Changes to a nanobody directed at a PadR family regulator

Target, a PadR family transcriptional regulator from Eubacteriales: MFDQAQLRKGTLEGCILKIIDREPTYGYAIATTLRDSGFADLTEGTLYPLLLRLERKGLIAAEYRAGSGGPSRKYYRLTPDGVQYLNEFTEAWQNASDTVNRILHDKEG

Starting binder, a nanobody (VHH): EVQLVESGGGLVQAGGSLRLFCAASGFTVSDYFISWLRQAPGKRREWVALIDPAGYTAYADSVKDRFTISRDNAKNTVSLQMNSLKPEDTAIYFCARYSGALGVVGMEGIAYWGQGTQVTVSS

Backbone model:
């Protein structure tokens, strides 16, 4: 049986960065988007350490958006380093996927 | 067992300072969202300050620039430094831990409370 976790290992952080790039958002919304996009078994135990790592690397930054009685959500945005990292990931993924698809599906003719 | 025990409360004159401590057991404080809240007699419990696992902090407008939340990971404690105290700061102060890690930090996300420590600011 193929271990799909190994295929995800290199790509999940890039997906998280892209979701945040579209608009500032918070952890629960990121989890929902990832599950709906095909990471159906994603857990808080997987997602939270990745968000924390991205914060500590300076690729995303947080702000707390207030409700009437104090903060209600921790929102993330990309930093300039995060934007650069996402651009590099996007190009690298394009190149890698083109190479893999060429090998898997190319019949020389 | 998850426990939160507040200490450091007392009587202080207006303009004075006080430092509160929240000693945690049964969990690591740096893994969770932690807040201080307070409740004056006859009033609703109100949020005061928050620290998150990444070290970001947030404050209620009424205490901004006067209060500082911080964390000592070696002692597994969260503290609240309170400067330029006013009679309006008189309340029982509670330490609280949130249940989730995905950024839901409203009152509905709190899972554990301490018993509170009394702060009284005399004019």
């Amino acid at each position: 049986m193929f271990d799909q976790a190994q295929l995800r290992k290199g790509t999940l952080e890039g997906c998280i960065l892209k979701i945040i790039d579209r608009e500032p958002t918070y952890g629960y919304a990121i989890a929902t988007t990832l599950r709906d996009s095909g990471f159906a078994d994603l857990t808080e135990g997987t997602l939270y350490p990745l968000l924390l790592r991205l914060e500590r690397k300076g690729l995303i930054a947080a702000e707390y958006r207030a409700g009437s009685g104090g903060p209600s959500r921790k929102y993330y945005r990309l930093t300039p380093d995060g934007v650069q990292y996402l651009n590099e990931f996007t190009e690298a993924w394009q190149n890698a996927s083109d190479t893999v698809n060429r090998i898997l599906h190319d019949k020389e003719g | 067992e998850v426990q939160l025990v507040e200490s450091g409360g007392g009587l202080v004159q207006a303009g004075g300072s006080l430092r509160l401590f929240c000693a945690a057991s049964g969990f690591t404080v740096s893994d969770y969202f932690i807040s201080w809240l307070r409740q004056a007699p006859g009033k609703r419990r109100e949020w005061v300050a928050l620290i998150d696992p990444a070290g970001y902090t947030a404050y209620a407008d009424s205490v901004k620039d006067r209060f500082t939340i911080s964390r000592d990971n070696a002692k597994n404690t969260v503290s609240l430094q309170m400067n330029s105290l006013k009679p309006e700061d008189t309340a029982i102060y509670f330490c609280a831990r949130y249940s989730g890690a995905l950024g839901v930090v409203g009152m509905e996300g709190i899972a554990y409370w301490g018993q509170g420590t009394q702060v009284t600011v005399s004019s």

The site on the target had two parts. One was mostly helical and included Gly27, Tyr28, Glu44, Leu47, Tyr48, Leu52 and Glu55. The other lay along strands, from Ala62 to Tyr64 and from Gly70 to Lys74. The nanobody faced them with CDR3, CDR2, part of CDR1 and a framework tryptophan. Residues are numbered sequentially along each chain, without an antibody numbering scheme. All structures and binding effects were predicted by computation, and none was measured. Each step was made on the working design, meaning the best one up to that point, and was compared with it.

Step 1 made Gly103→Val in CDR3, a change expected to weaken the complex with the target. The glycine had formed a hydrogen bond, backbone to backbone, with target Lys74. The valine variant could not be placed reliably, so its contacts were unknown. A branched side chain may have crowded this close approach of the two main chains, or disfavored a bend that glycine adopts easily. Gly103 was retained.

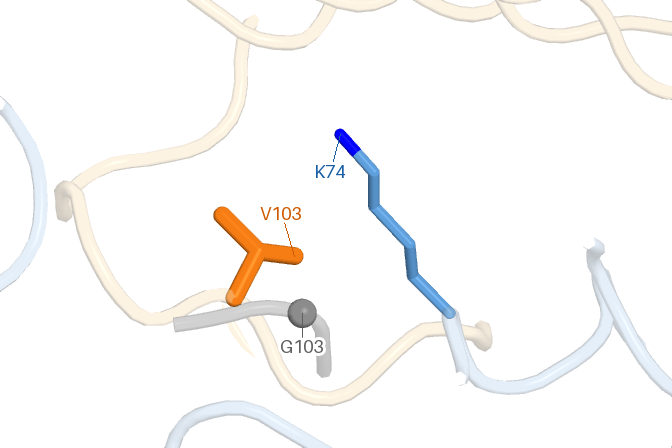
Gly103→Val beside target Lys74, with the old residue in gray, the new side chain in orange and the target in blue. Throughout, dashed lines are the polar contacts of just the one model drawn; the text goes by what most predictions agree on, which may be fewer bonds.

Step 2 made Tyr56→Leu in CDR2, and modelling suggested better binding to the target. The tyrosine had rested against target Glu55 and Ala62. Leucine kept the contact with Ala62 and exchanged Glu55 for target Tyr64. A compact nonpolar side chain plausibly suited that aromatic ring, which binder Phe33, Leu50 and Ala58 already touched. Leu56 entered the working design.

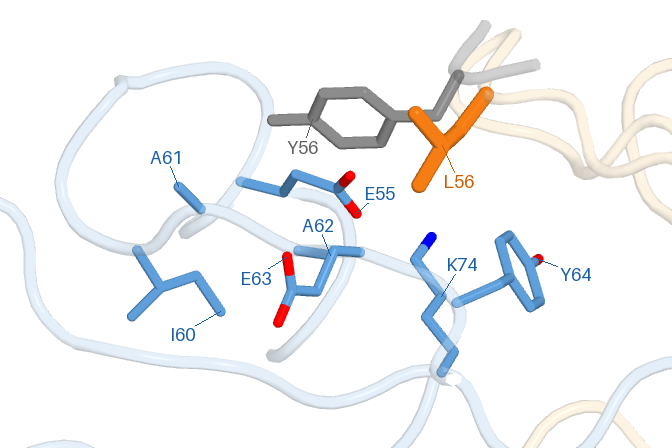
Tyr56→Leu among target Glu55, Ala62, Tyr64 and their neighbors.

In step 3, the Asp31→Gly variant was predicted to bind the target about as well as the working design. This CDR1 aspartate had only grazed target Tyr48, and glycine made no lasting contact. The acidic side chain apparently contributed little at this stage, and removing it brought no clear benefit either. Asp31 stayed.

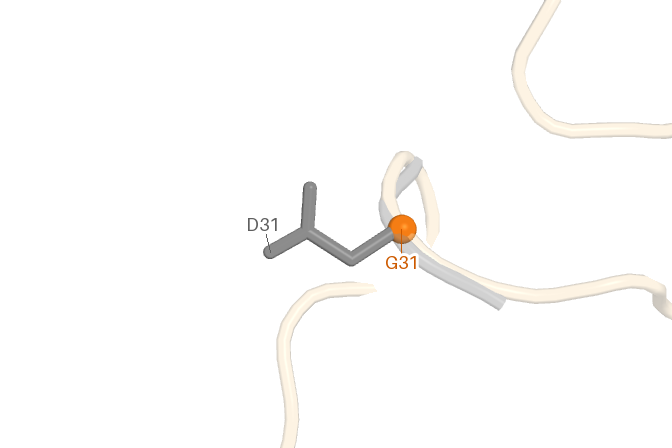
Asp31→Gly, with no target residue near enough to be drawn.

With Leu50→Phe/Leu56→Tyr applied in step 4, predicted binding to the target was greatly reduced. Both CDR2 leucines had lain against target Tyr64, and Leu56 had also touched target Ala62. No dependable bound arrangement emerged for the two aromatic replacements. Returning to Tyr56 undid the gain of step 2, and a phenyl ring at position 50 may have added crowding, although that change was never examined alone. Both leucines were kept.

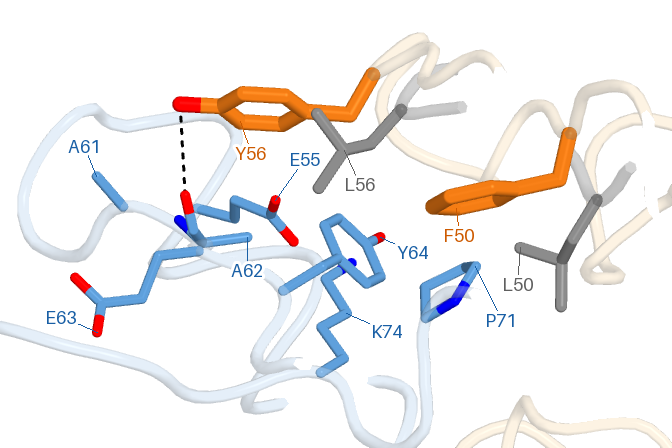
Leu50→Phe/Leu56→Tyr near target Glu55, Ala62, Tyr64, Pro71 and Lys74.

With Pro53→Phe in place in step 5, the target was predicted to be engaged far worse than by the working design. The CDR2 proline had sat against target Tyr48 and Leu52, while its backbone formed a hydrogen bond with target Arg56. How the phenylalanine variant would sit remained uncertain. Proline is compact and restricts the backbone, so the change may have both loosened the loop and pushed too much bulk toward the helix. It was dropped.

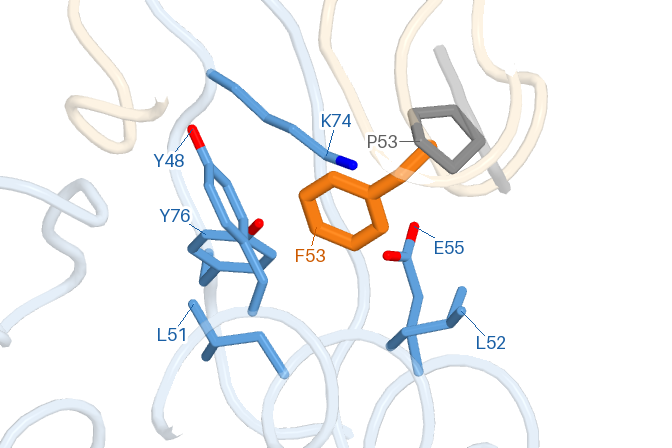
Pro53→Phe with nearby target residues, including Tyr48, Leu51, Leu52 and Glu55.

In step 6, Phe33→Lys did essentially nothing to computed binding. The CDR1 phenylalanine had leaned on target Tyr64 and Lys74, whereas lysine only brushed Tyr64. Binder Leu102 also lost its packing and backbone hydrogen bond with target Gly27. These losses would ordinarily suggest a penalty, so the contacts did not explain the even result. The working design kept Phe33.

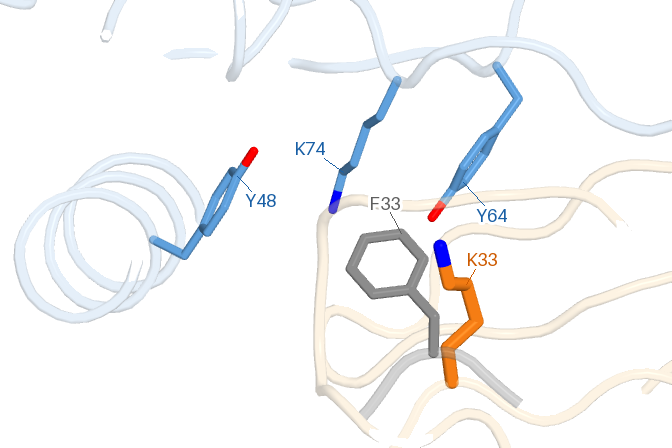
Phe33→Lys next to target Tyr48, Tyr64 and Lys74.

Step 7 made Leu50→His/Val104→Trp, a pair expected to weaken the complex severely. Leu50 in CDR2 had contacted target Tyr64, while Val104 in CDR3 had only just reached target Ser72 and Arg73. The variant gave no trustworthy model of the complex. A polar histidine could have been a poor replacement in the nonpolar cluster, or tryptophan could have been too large beside the strand. The two effects could not be separated, and neither change was kept.

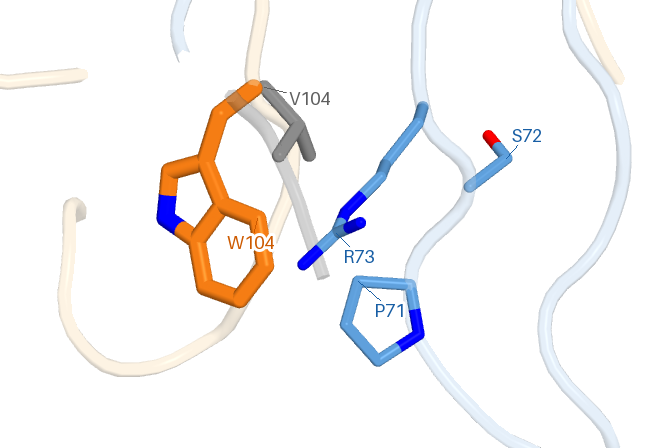
Val104→Trp alongside target Pro71, Ser72 and Arg73.

Step 8 made Leu56→Asn/Gly100→Ser, and the calculation suggested roughly unchanged binding. In CDR2, asparagine gave up the leucine's contacts with target Ala62 and Tyr64 and formed a hydrogen bond with target Glu55. In CDR3, serine formed a hydrogen bond with target Glu44, which glycine had scarcely touched. The new polar contacts may have offset the lost packing, though the share of each change was unknown. Leu56 and Gly100 remained in the working design.

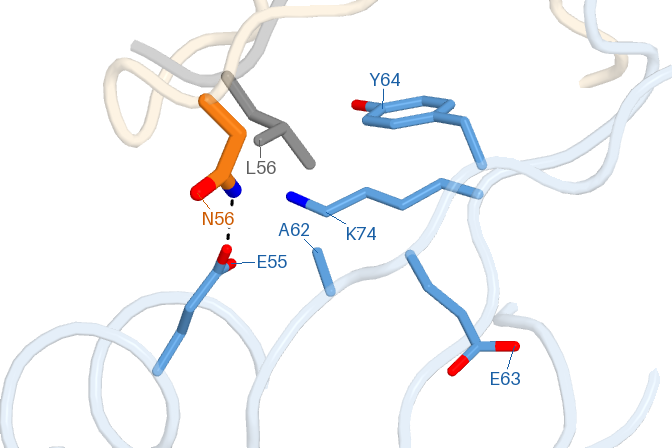
Leu56→Asn near target Glu55, Ala62 and Tyr64.

In step 9, the Asp52→Tyr variant was predicted to bind the target far worse. This CDR2 aspartate had lain against target Tyr64, hydrogen-bonded to it and formed a salt bridge with target Lys74. Tyrosine removed the negative charge and put a large ring where a short side chain had been. Either could have mattered, but the variant's placement was too uncertain to show new contacts. Asp52 was retained.

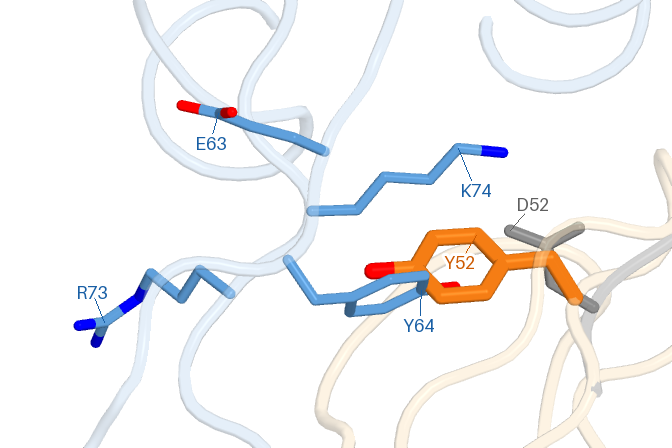
Asp52→Tyr laid onto the earlier design's pose, with target Glu63, Tyr64, Arg73 and Lys74.

With Asp52→Trp applied in step 10, modelled binding was sharply reduced. No reliable bound position was found for this variant either. An indole could in principle stack on target Tyr64, but it could not reproduce the aspartate's salt bridge with target Lys74. Extra aromatic surface appeared to be a poor exchange for that charge pair and the neighboring hydrogen bond, and the change was set aside.

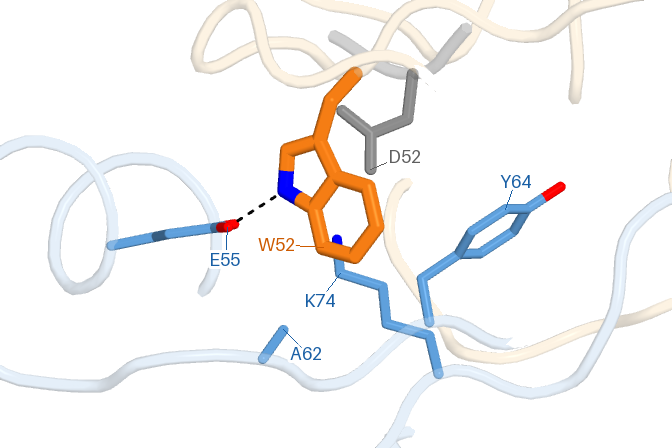
Asp52→Trp among target Glu55, Ala62, Tyr64 and Lys74.

With Asp52→Thr/Val104→Leu in place in step 11, predicted engagement of the target fell far below that of the working design. The variant could not be positioned with any certainty. Threonine is close to aspartate in size but uncharged, so the result fitted a need for the salt bridge with target Lys74. It did not isolate that need, because leucine also added bulk where Val104 had skimmed target Ser72 and Arg73. Neither change was carried forward.

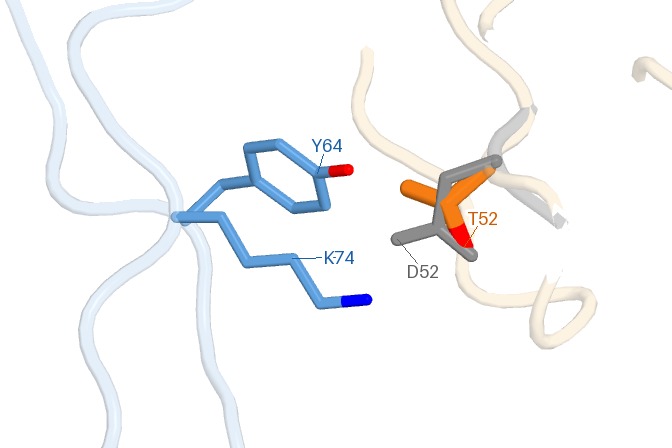
Asp52→Thr laid onto the earlier design's pose, beside target Tyr64 and Lys74.

In step 12, the effect of Pro53→Leu was to reduce predicted binding. Leucine still touched target Tyr48 and Leu52, but the backbone hydrogen bond to target Arg56 was gone, and binder Val105 lost contact with target Arg73. The penalty was smaller than with phenylalanine. Together, the two variants suggested that nonpolar character was not enough here, and that proline's small size or rigidity helped to seat the loop. Pro53 stayed.

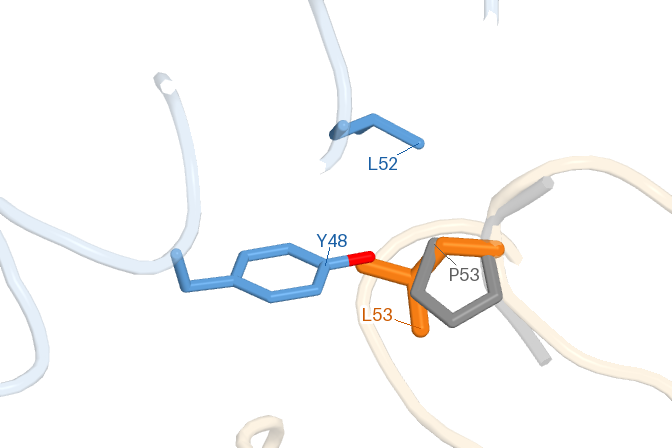
Pro53→Leu against target Tyr48 and Leu52.

Step 13 made Ala101→Arg in CDR3, a change expected to strengthen the complex with the target. Alanine had touched target Tyr48 and formed a hydrogen bond from its backbone to target Glu44. Arginine preserved both interactions, lay along Glu44 and formed a salt bridge with it. The gain probably came from giving that acidic residue a positive partner without disturbing the existing contacts. Arg101 joined Leu56 in the working design.

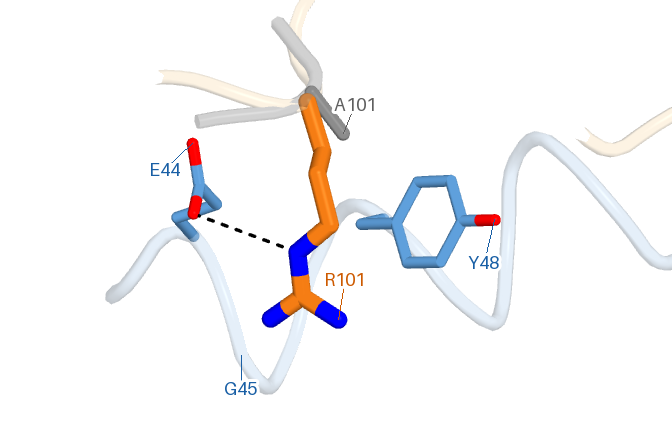
Ala101→Arg with target Glu44, Gly45 and Tyr48.

Step 14 made Leu102→Glu in CDR3, and modelling suggested much poorer binding. Leucine had nestled among target Gly27, Tyr28, Glu44, Leu47 and Tyr48, with its main chain hydrogen-bonded to those of Gly27 and Tyr28. Glutamate kept only the Tyr48 contact. The losses spread: binder Phe33 parted from target Lys74, binder Pro53 from target Tyr48, and binder Arg101 lost its backbone hydrogen bond to target Glu44. A carboxylate was probably costly to bury in a largely nonpolar recess bordered by another acid. The change was rejected.

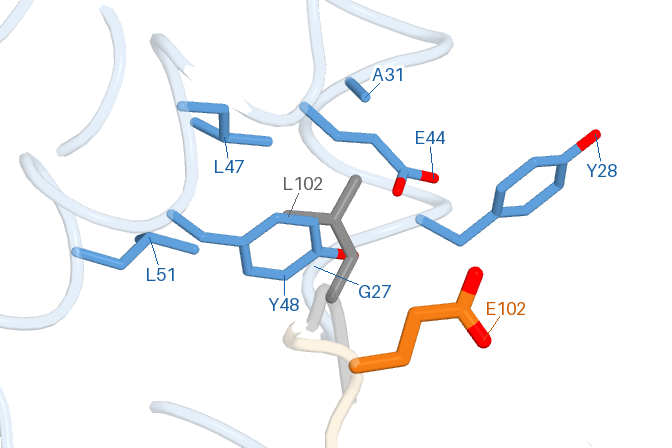
Leu102→Glu with target Gly27, Tyr28, Glu44, Leu47, Tyr48 and their neighbors.

In step 15, the Leu102→Phe variant was predicted to bind far worse than the working design. Phenylalanine touched target Tyr48 and Pro49 but made none of the leucine's other contacts. The salt bridge from binder Arg101 to target Glu44 disappeared, as did the backbone hydrogen bond from binder Gly103 to target Lys74 and the contact of binder Val105 with target Tyr64. Since phenylalanine is also hydrophobic, the recess seemed to select for shape as well, and the rigid ring may have displaced the surrounding loop. Leu102 was retained.

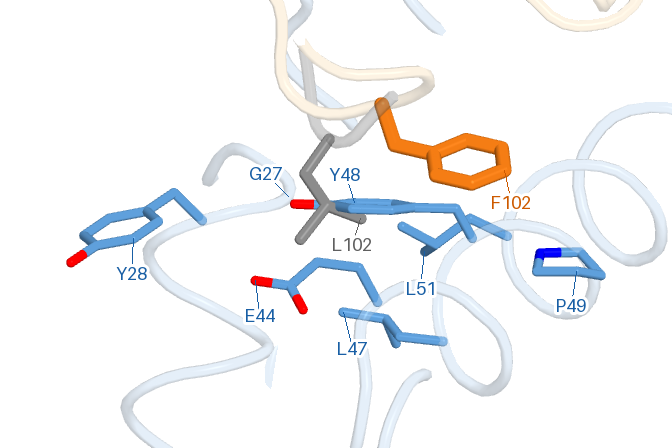
Leu102→Phe near target Gly27, Tyr28, Glu44, Tyr48 and Pro49.

With Gly106→Gln applied in step 16, computed binding was maintained at about the same level. This CDR3 position kept its main-chain hydrogen bond with target Ser72, and glutamine added some packing against the same residue. There was evidently room for a side chain, but the added contact brought no clear advantage. Gly106 stayed.

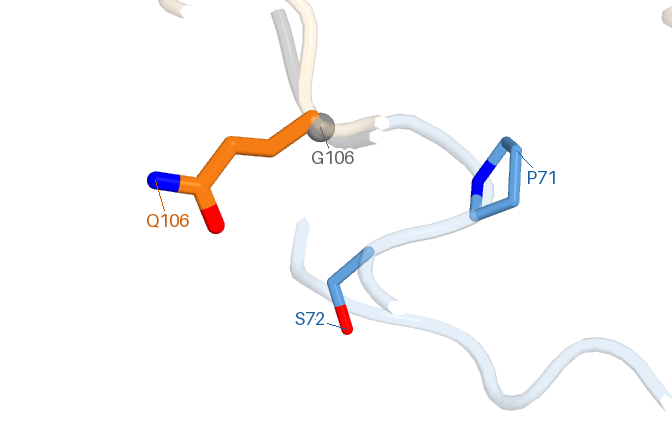
Gly106→Gln beside target Pro71 and Ser72.

With Gly100→Asn/Gly109→Asp in place in step 17, the target was predicted to be engaged better than by the working design. Asn100 only grazed target Glu44, as glycine had, and position 109 had no persistent target contact before or after. Binder Gly106 even lost its backbone hydrogen bond with target Ser72, so the contacts did not account for the gain. Replacing two flexible glycines may have steadied CDR3, but neither change was examined alone. Both were carried forward.

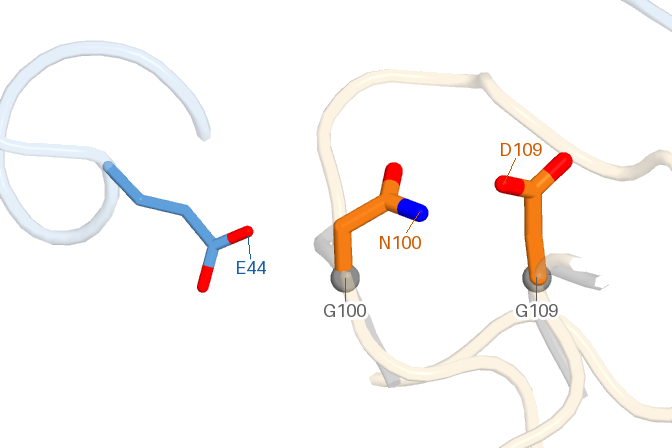
Gly100→Asn/Gly109→Asp, shown with target Glu44.

The best design overall carried Tyr56→Leu/Gly100→Asn/Ala101→Arg/Gly109→Asp. It was predicted to bind far better than the starting nanobody, and its interface was modelled with confidence.

Final sequence: EVQLVESGGGLVQAGGSLRLFCAASGFTVSDYFISWLRQAPGKRREWVALIDPAGLTAYADSVKDRFTISRDNAKNTVSLQMNSLKPEDTAIYFCARYSNRLGVVGMEDIAYWGQGTQVTVSS

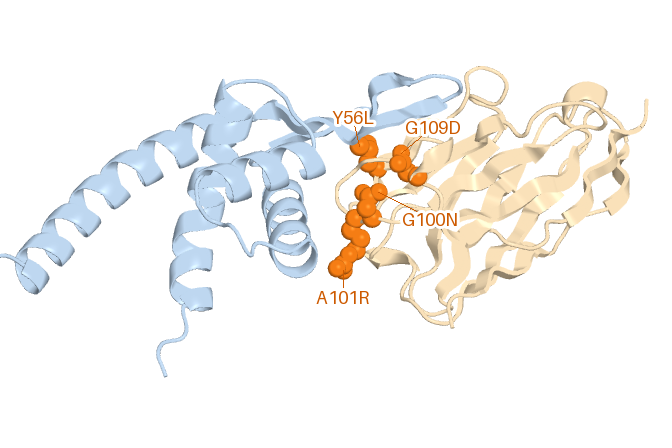
The whole final complex, with the target in pale blue, the binder in pale orange and the side chains that differ from the start as orange spheres.

Across the series, the predictions favored a binder whose CDR3 spanned both parts of the site. On the helical side, this meant leucine at 102, fitted among target Gly27, Tyr28, Leu47 and Tyr48, and arginine at 101, paired with target Glu44. On the strand side, it meant glycine at 103, bonded to the backbone of target Lys74. Binder Val105 and Trp47 also contacted the strands, although neither was varied. In CDR2, the preference was for aspartate at 52 against target Tyr64 and Lys74, proline at 53 against target Tyr48 and Leu52, and leucines at 50 and 56 around target Tyr64, with the evidence for position 50 coming only from paired changes. Asn100 and Asp109 were favored as a pair, while binder positions 31, 33 and 106 each tolerated the one replacement tried. The predictions argued against an acid or an aromatic ring at 102, a branched side chain at 103, larger residues at 53, tyrosine at 56, and giving up the short acidic side chain at 52.